# Fitting a minibinder to a lysozyme surface

How should a small protein cover a surface where hydrocarbon side chains, exposed backbone and charged groups lie side by side? Burying nonpolar atoms is generally favorable, but a polar group stripped of water needs a new partner. This site on lysozyme from Laribacter hongkongensis poses that problem across its helices and neighboring loops.

Target sequence: MNRAIQIIKVCEGLELTAYRCPAGILTIGYGHTGPDVTEGQTITERQADGLLQNDIQRIAVPLADAIERERARQRLPLLTAQSRDALVSLAFNCPAALNWRPTKTDPDGSTLARLLVSEAAPYRAPASERIRREWLRWCYAGGKALPGLKIRRETELDLFFCTR

The binder has 84 residues, with a long N-terminal loop region followed by two helices.

Starting binder: MKEFKFLTDDGSIKMISEDDEEVDISYYLKDYEQSLQKAKKLEKLLKNKKITEEQRYLAKKLIKKYKEVIKELKEKLEKYKKKQ

Predicted starting complex, target first:
Amino acid sequence: MNRAIQIIKVCEGLELTAYRCPAGILTIGYGHTGPDVTEGQTITERQADGLLQNDIQRIAVPLADAIERERARQRLPLLTAQSRDALVSLAFNCPAALNWRPTKTDPDGSTLARLLVSEAAPYRAPASERIRREWLRWCYAGGKALPGLKIRRETELDLFFCTR
Amino acid sequence: MKEFKFLTDDGSIKMISEDDEEVDISYYLKDYEQSLQKAKKLEKLLKNKKITEEQRYLAKKLIKKYKEVIKELKEKLEKYKKKQ
Repeated sequence: MNRAIQIIKVCEGLELTAYRCPAGILTIGYGHTGPDVTEGQTITERQADGLLQNDIQRIAVPLADAIERERARQRLPLLTAQSRDALVSLAFNCPAALNWRPTKTDPDGSTLARLLVSEAAPYRAPASERIRREWLRWCYAGGKALPGLKIRRETELDLFFCTR
Repeated sequence: MKEFKFLTDDGSIKMISEDDEEVDISYYLKDYEQSLQKAKKLEKLLKNKKITEEQRYLAKKLIKKYKEVIKELKEKLEKYKKKQ
């Protein structure tokens, strides 16, 4: 079973009726957002599973793949399968965390993402300590630290480093 | 707890005033309701026999955290209510 899906399902929870997340964004299913979500919308559990699979394949997987492609371009060692699952889980929740290039809202790009595409030995100190520190910084939504996000990031890091 | 500092998704830091008079009460009410909803969903999930032991462990950690947050928010809301 995909370890990213297991984390996402617990952390996003299942909601069959549209609701607003802490950032104020209309959400349904397992954290699904988008213009297809309307006030009062209801879906089935099967539809929620379909939305989750589509969101992972459309959004999270390409971002994890971009990290691995950039590492390959720089002739860096492959990340483990477990590390890839951690990237997918992070990207699903925080897509910007895996973007190392400047954007309008993040002119420096993600420091975590830059570490991931440049560190040849990500599993050893000091790189591992830097990656952990920067990963844990991604615990905010809507300008506010959210209570469960640190636990979610720690769970992803345990997966990334294969320590649980 | 009079002052909060936040690191936003874009890396910026926001500060909330230490003075209760200027605190936006809707901020606390929103957080309280969302934390309650998160805890309720996680408790429902723990009743599902098909989840993995790793999912159960994670759910229990999150429930404990959300219950702590709910308690803190409830206390802050009661303190603000008394000042009115």

Every structure and every effect on binding described here is computed, not measured. Each candidate is built on and compared with the parent sequence, the best design up to that point, which stays the same unless a replacement is stated.

## Helix 2, the loop before it and helix 1

Candidate 1 makes the substitution L62Q in helix 2, where binder Leu62 rests against target Cys11, Gly148 and Ile151. Would L62Q be a predicted step backward for this binder?

Result: No, a step forward, and L62Q enters the parent sequence. Gln62 stays against target Ile151 and forms a hydrogen bond to Thr155. The pose shifts: binder Thr52 gains a hydrogen bond to target Gln6, while binder Gln55 loses one to that residue's backbone. Glutamine probably suits this spot because its methylene groups can meet a nonpolar neighbor while its amide pairs with a hydroxyl, though the wider rearrangement may contribute.

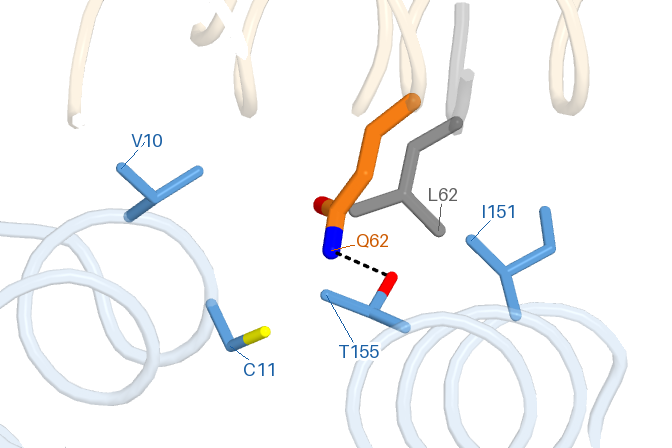
L62Q near target Val10, Cys11, Ile151 and Thr155, with the old binder laid onto the new pose, the old side chain gray, the new one orange and target residues blue. The close-ups each come from a single predicted structure, whose polar contacts are dashed; the description keeps to bonds found in a majority of the models.

Candidate 2 carries T52I in the loop between the helices, where binder Thr52 hydrogen-bonds to target Gln6. Is T52I expected to enhance or reduce affinity?

Result: It is expected to reduce it. Ile52 still touches target Gln6 but has no hydroxyl to offer, and binder Leu45 loses contact with target Val10. Since threonine and isoleucine are both beta-branched, the missing hydrogen bond is the likeliest cause.

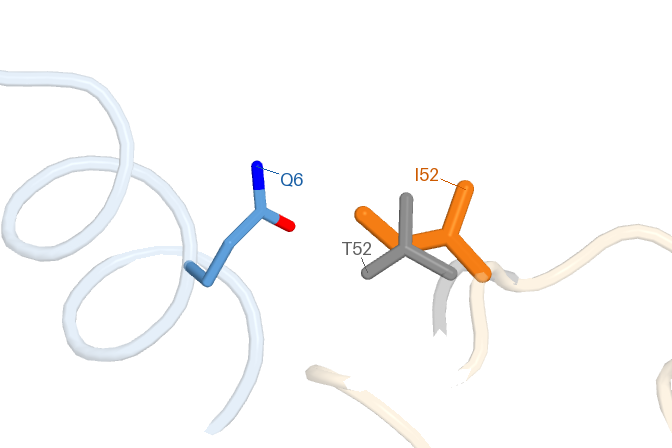
T52I beside target Gln6.

Candidate 3 combines K38L in helix 1 with Y66W in helix 2. Binder Lys38 only grazes target Cys11, while binder Tyr66 lies against target Gly148 and Ile151. Should this variant be considered a predicted downgrade from the parent sequence?

Result: Yes, a large downgrade. The binder cannot be placed with confidence, so its new contacts are unknown. Glycine lets a ring approach the target backbone closely, and the larger indole may not fit there, but the loss of binder Lys38 could also be responsible.

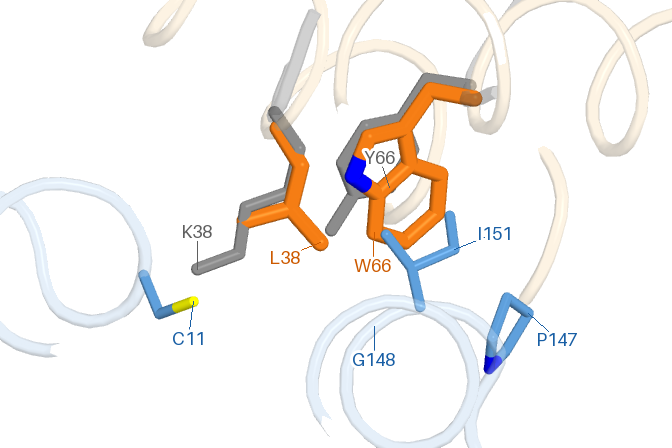
Y66W and K38L with target Cys11, Pro147, Gly148 and Ile151.

Candidate 4 makes K65F in helix 2. Binder Lys65 runs along target Ile151 and forms a salt bridge with target Glu154. Is K65F predicted to improve binding, or to be a liability?

Result: It is a severe predicted liability, and no reliable pose emerges. Lysine offers a hydrocarbon stem to one neighbor and a positive tip to the other. Phenylalanine presumably fails because it removes the charge and puts a rigid nonpolar ring beside a carboxylate.

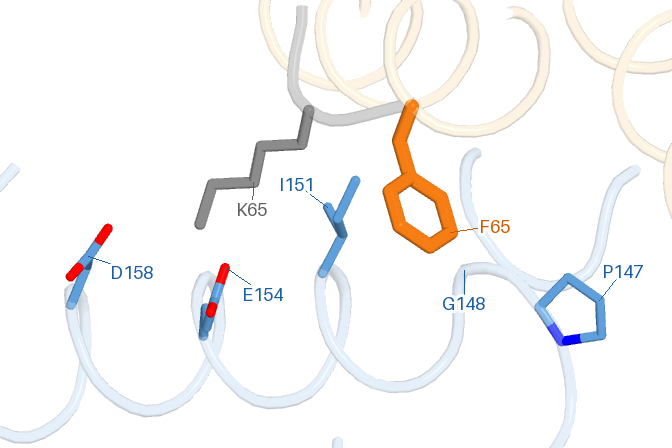
K65F with target Pro147, Gly148, Ile151, Glu154 and Asp158.

Candidate 5 pairs Q55M with L58I, both in helix 2. Binder Gln55 hydrogen-bonds to target Gln6 and touches Val10, while binder Leu58 contacts target Gln6, Ile7 and Val10. How is the computed favorability of binding affected?

Result: It goes up, and both substitutions join L62Q in the parent sequence. Met55 lies across target Gln6, Lys9 and Val10, and Ile58 meets target Ile7, Val10 and Thr155. Binder Lys65 also settles against target Glu154. Better nonpolar fit plausibly outweighs the lost hydrogen bond, although neither substitution can be credited alone.

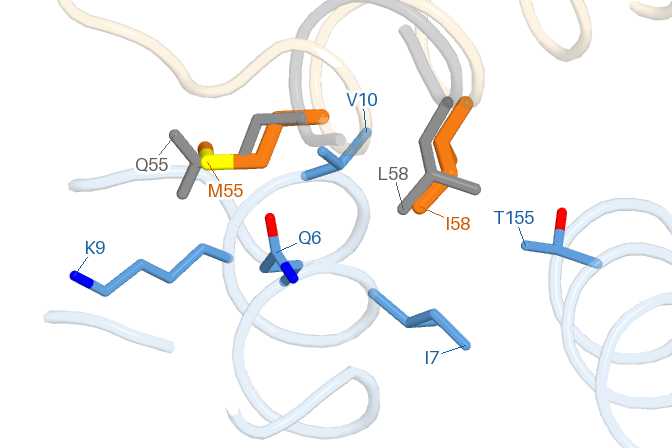
L58I and Q55M with target Gln6, Ile7, Lys9, Val10 and Thr155.

## The N-terminal loop and the helical face

Candidate 6 introduces E3K in the N-terminal loop, where binder Glu3 sits near another negative residue, target Asp108. In which direction, if any, does predicted binding move?

Result: There is no clear change in either direction. Lys3 finds no lasting partner on the target. The like-charge pairing probably costs little to begin with, as water screens exposed charges and a loop can move aside.

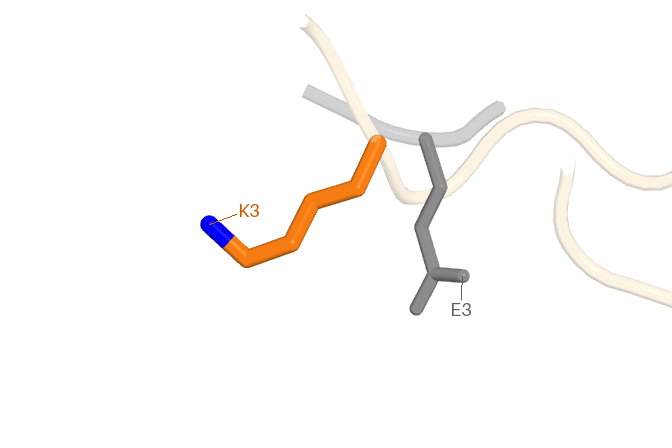
E3K, with the old binder laid onto the new pose and no target residue close enough to draw.

Candidate 7 combines K41R and Y66M. Binder Lys41, in helix 1, forms a salt bridge with target Glu15, and binder Tyr66 covers target Gly148 and Ile151. Would this pair be a step backward in the prediction?

Result: Yes, predicted binding worsens greatly. Arg41 loses the salt bridge and only brushes target Cys11, Glu12 and Gly13. Met66 keeps target Ile151 but leaves Gly148. The pose shifts, and binder Glu54 loses its salt bridge to target Arg3. Keeping a charge or a hydrophobic character may not be enough when shape changes, but the blame cannot be divided.

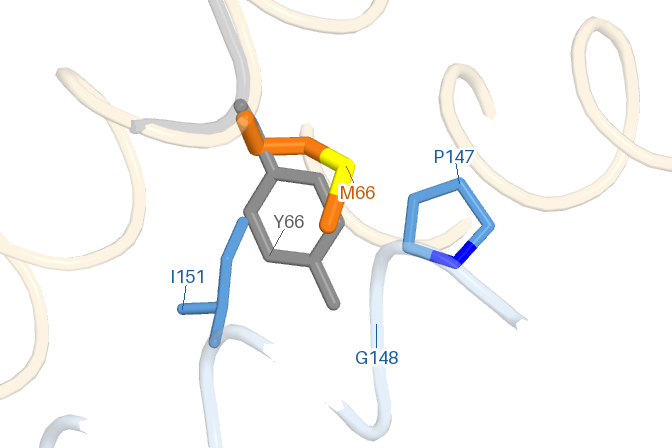
Y66M with target Pro147, Gly148 and Ile151.

Candidate 8 makes D9G and I16K in the N-terminal loop. Binder Asp9 scarcely reaches target Ala23, and binder Ile16 leans on target Tyr140. Is the pair expected to enhance or reduce affinity?

Result: It is expected to do neither. Neither new residue holds a contact, and in the shifted pose binder Phe6 leaves target Tyr140 and Gly143. These loop contacts seem to contribute little.

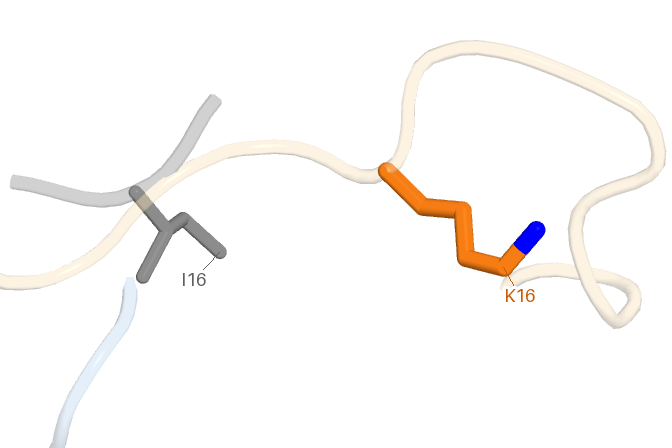
I16K, with the old binder laid onto the new pose and no target residue within drawing range.

Candidate 9 joins D9E in the loop to L42R in helix 1. Binder Asp9 and Leu42 make only glancing contact with target Ala23 and Val10, respectively. Should we regard this variant as a predicted downgrade?

Result: No, it is essentially a lateral move. Glu9 has no stable contact, and Arg42 skims target Val10 and Cys11. The pose shifts, and binder Lys38 loses the hydrogen bond it makes to the backbone of target Cys11 in the current parent sequence. Position 42 may be peripheral enough for arginine to keep its charge in water.

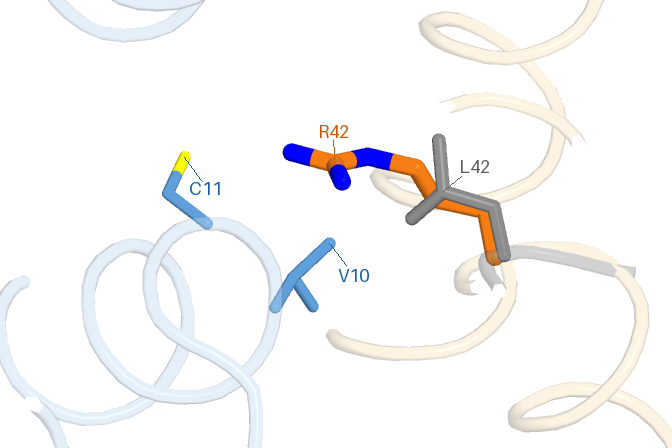
L42R near target Val10 and Cys11.

Candidate 10 carries Y27Q and M55W. Binder Tyr27, in helix 1, rests against target Lys144, while binder Met55 spans target Gln6, Lys9 and Val10. Does the pair improve modelled binding, or is it a liability?

Result: It is a major liability in the model, leaving no trustworthy pose. Rigid tryptophan may be too bulky for a place that accepts flexible glutamine or methionine. Removing the ring at binder position 27 could equally matter.

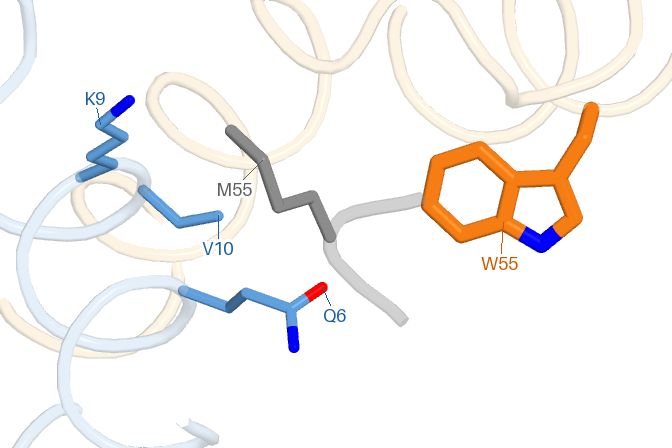
M55W near target Gln6, Lys9 and Val10, with the variant laid onto the earlier design's pose.

Candidate 11 makes F4V and M15E in the N-terminal loop. Binder Phe4 contacts target Arg137 and Tyr140, whereas binder Met15 has no regular partner. How does the computed favorability of binding respond?

Result: It is essentially unaffected. Neither Val4 nor Glu15 engages the target, the pose shifts, and binder Tyr57 parts from target Arg164. The aromatic contact at position 4 appears dispensable.

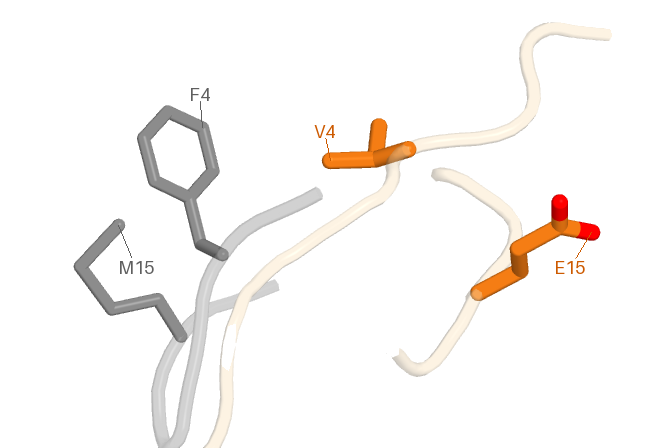
F4V and M15E, with the old binder laid onto the new pose and no target residue near enough to show.

Candidate 12 introduces S12K in the same loop, where binder Ser12 makes no persistent contact. Which way, if at all, does predicted binding change?

Result: It stays about level. Lys12 also remains unpartnered, so its charge probably faces water. The pose shifts and binder Phe6 again leaves target Tyr140 and Gly143, at no apparent cost.

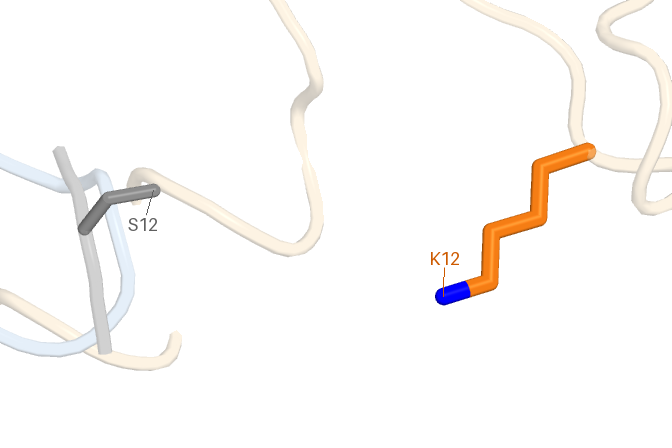
S12K, with the old binder laid onto the new pose and no target residue close enough to draw.

Candidate 13 combines D9L and Q62E. Binder Asp9 lightly touches target Ala23, while binder Gln62 contacts target Ile151 and hydrogen-bonds to Thr155. Would these substitutions be a predicted step backward?

Result: Yes, predicted binding worsens. Leu9 has no stable contact and Glu62 keeps the same partners as glutamine, so the contacts do not explain the decline. Other replacements at position 9 are tolerated in candidates 8 and 9, which points tentatively to Q62E. A carboxylate costs more to remove from water than an amide, and this target helix already carries acidic Glu154 and Asp158.

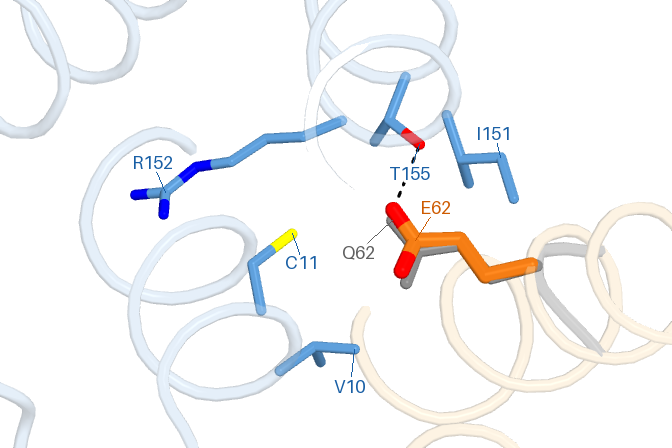
Q62E with target Val10, Cys11, Ile151, Arg152 and Thr155.

## Around target Tyr140 and along the binder helices

Candidate 14 makes F6T and I16F in the N-terminal loop. Binder Phe6 lies over target Tyr140, Gly142 and Gly143, and binder Ile16 also meets that tyrosine. Is the pair expected to strengthen or weaken affinity?

Result: Neither is expected. Thr6 retains only target Tyr140, which Phe16 hardly reaches, and binder Glu54 loses a salt bridge to target Arg164. The shape of the side chains facing this target loop seems to matter little.

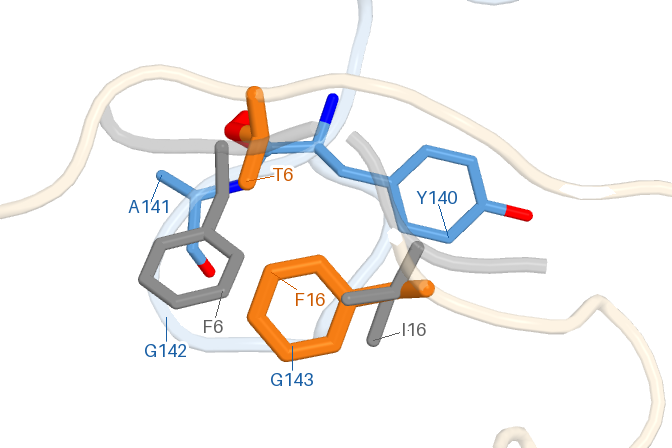
F6T and I16F with target Tyr140, Ala141, Gly142 and Gly143.

Candidate 15 pairs L7W in the loop with Y57R in helix 2. Binder Leu7 grazes target Tyr140, Ala141 and Gly142, and binder Tyr57 rests on target Arg164. Does this variant count as a predicted downgrade from the parent sequence?

Result: No, it amounts to a sideways move. The pose shifts, Trp7 finds no steady partner, and Arg57 stays against target Arg164 despite their like charges. Binder Glu54 loses its salt bridge to that arginine. As the last residue of the target chain shown, Arg164 may be mobile and hydrated enough to soften the repulsion.

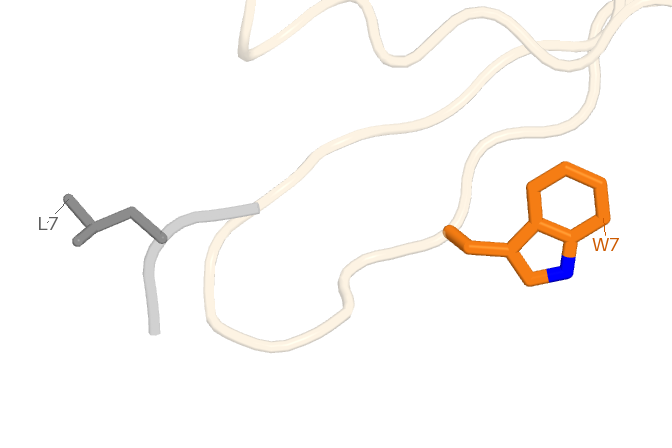
L7W, with the old binder laid onto the new pose and no target residue within drawing range.

Candidate 16 carries E78K, far along helix 2, where binder Glu78 has no sustained target contact. Is E78K predicted to improve binding, or to be a liability?

Result: Neither, as the prediction is neutral. Lys78 likewise makes no lasting contact, which probably explains why reversing the charge is tolerated. The pose shifts, taking binder Phe6 off target Tyr140 and Gly143.

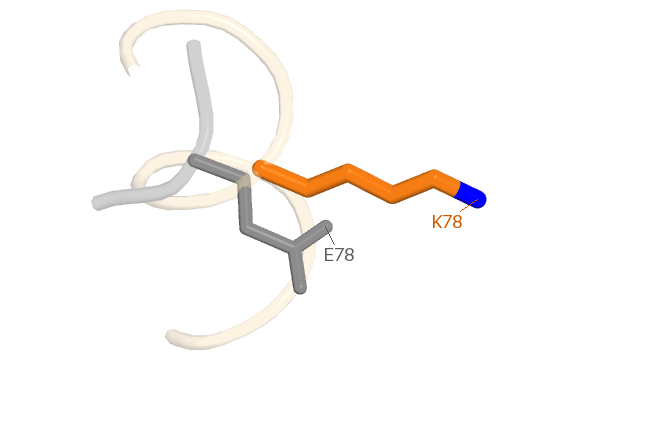
E78K, with no target residue near enough to show.

Candidate 17 combines K41R with Y66Q. In the parent sequence, Lys41 pairs with target Glu15, and Tyr66 sits against target Gly148 and Ile151. What happens to the computed favorability of binding?

Result: It goes down sharply. Arg41 touches target Gly13 without the salt bridge, and Gln66 only brushes target Gly148. As the pose shifts, binder Asp31 leaves target Pro147 and binder Lys38 loses its hydrogen bond to the target backbone. Every candidate that replaces Tyr66 fares far worse, suggesting that its ring fits this spot particularly well. However, it is never changed alone, and K41R could account for the declines both here and in candidate 7.

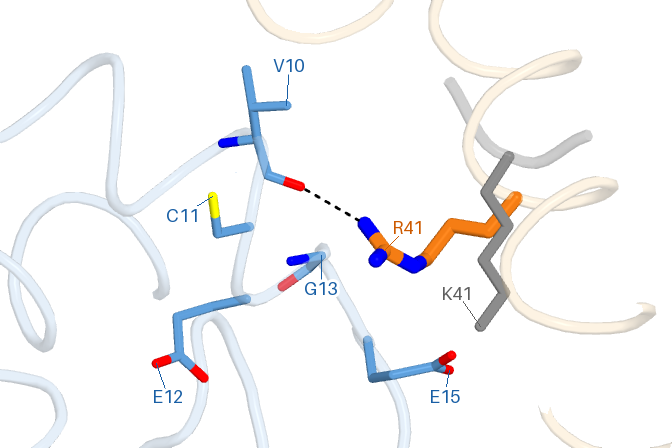
K41R with target Val10, Cys11, Glu12, Gly13 and Glu15.

Candidate 18 makes F6L in the N-terminal loop, where binder Phe6 covers target Tyr140, Gly142 and Gly143. What is the direction of any change in predicted binding?

Result: There is no appreciable change. The pose shifts and Leu6 keeps no regular contact. Because this substitution stands alone, it supports the inference that the Phe6 ring adds little.

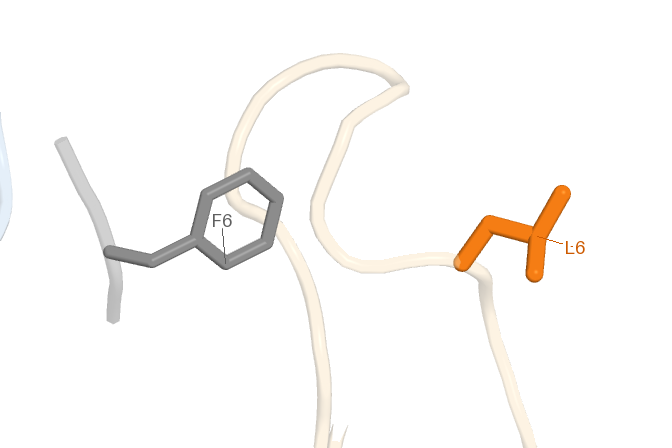
F6L, with the old binder laid onto the new pose and no target residue close enough to draw.

## The whole interface

The best design is candidate 5, which carries Q55M, L58I and L62Q. Its predicted binding is far better than that of the starting binder, and its interface is modelled with confidence.

Final binder: MKEFKFLTDDGSIKMISEDDEEVDISYYLKDYEQSLQKAKKLEKLLKNKKITEEMRYIAKKQIKKYKEVIKELKEKLEKYKKKQ

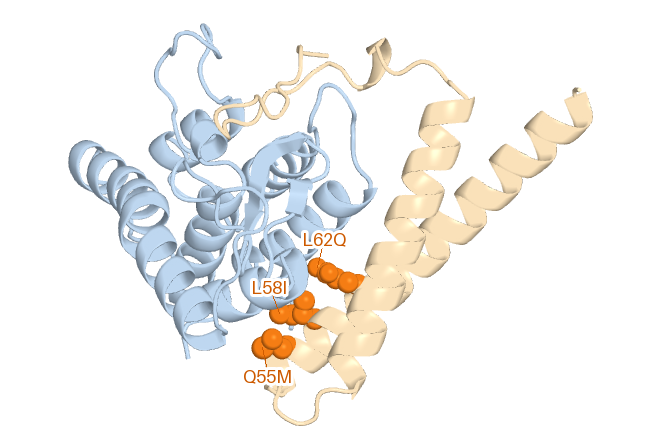
The final complex, with the target pale blue, the binder pale orange and the side chains changed by Q55M, L58I and L62Q as orange spheres.

The predictions favor a binder whose helix 2 lies across the target helices bearing Val10 and Ile151. A flexible nonpolar methionine at binder position 55, together with isoleucine at 58, suits the patch around target Ile7 and Val10. Position 62 does best with a neutral amide that reaches target Thr155. Position 65 favors lysine, with its stem on target Ile151 and its charge at Glu154, and position 52 favors a hydroxyl for target Gln6. Binder Tyr66, Lys41, Tyr27 and Lys38 are worth keeping, though the evidence for them comes only from paired substitutions.

The predictions disfavor nonpolar replacements that remove the hydrogen bond at 52 or the salt bridge at 65. Less certainly, they argue against a negative charge at 62, tryptophan at 55 or 66, and arginine at 41. Changes in the N-terminal loop and at 42, 57 and 78 are generally tolerated but bring no predicted gain. Overall, the modelled target prefers closely fitted nonpolar side chains on the binder's helical face, with matching partners for the polar groups beside them.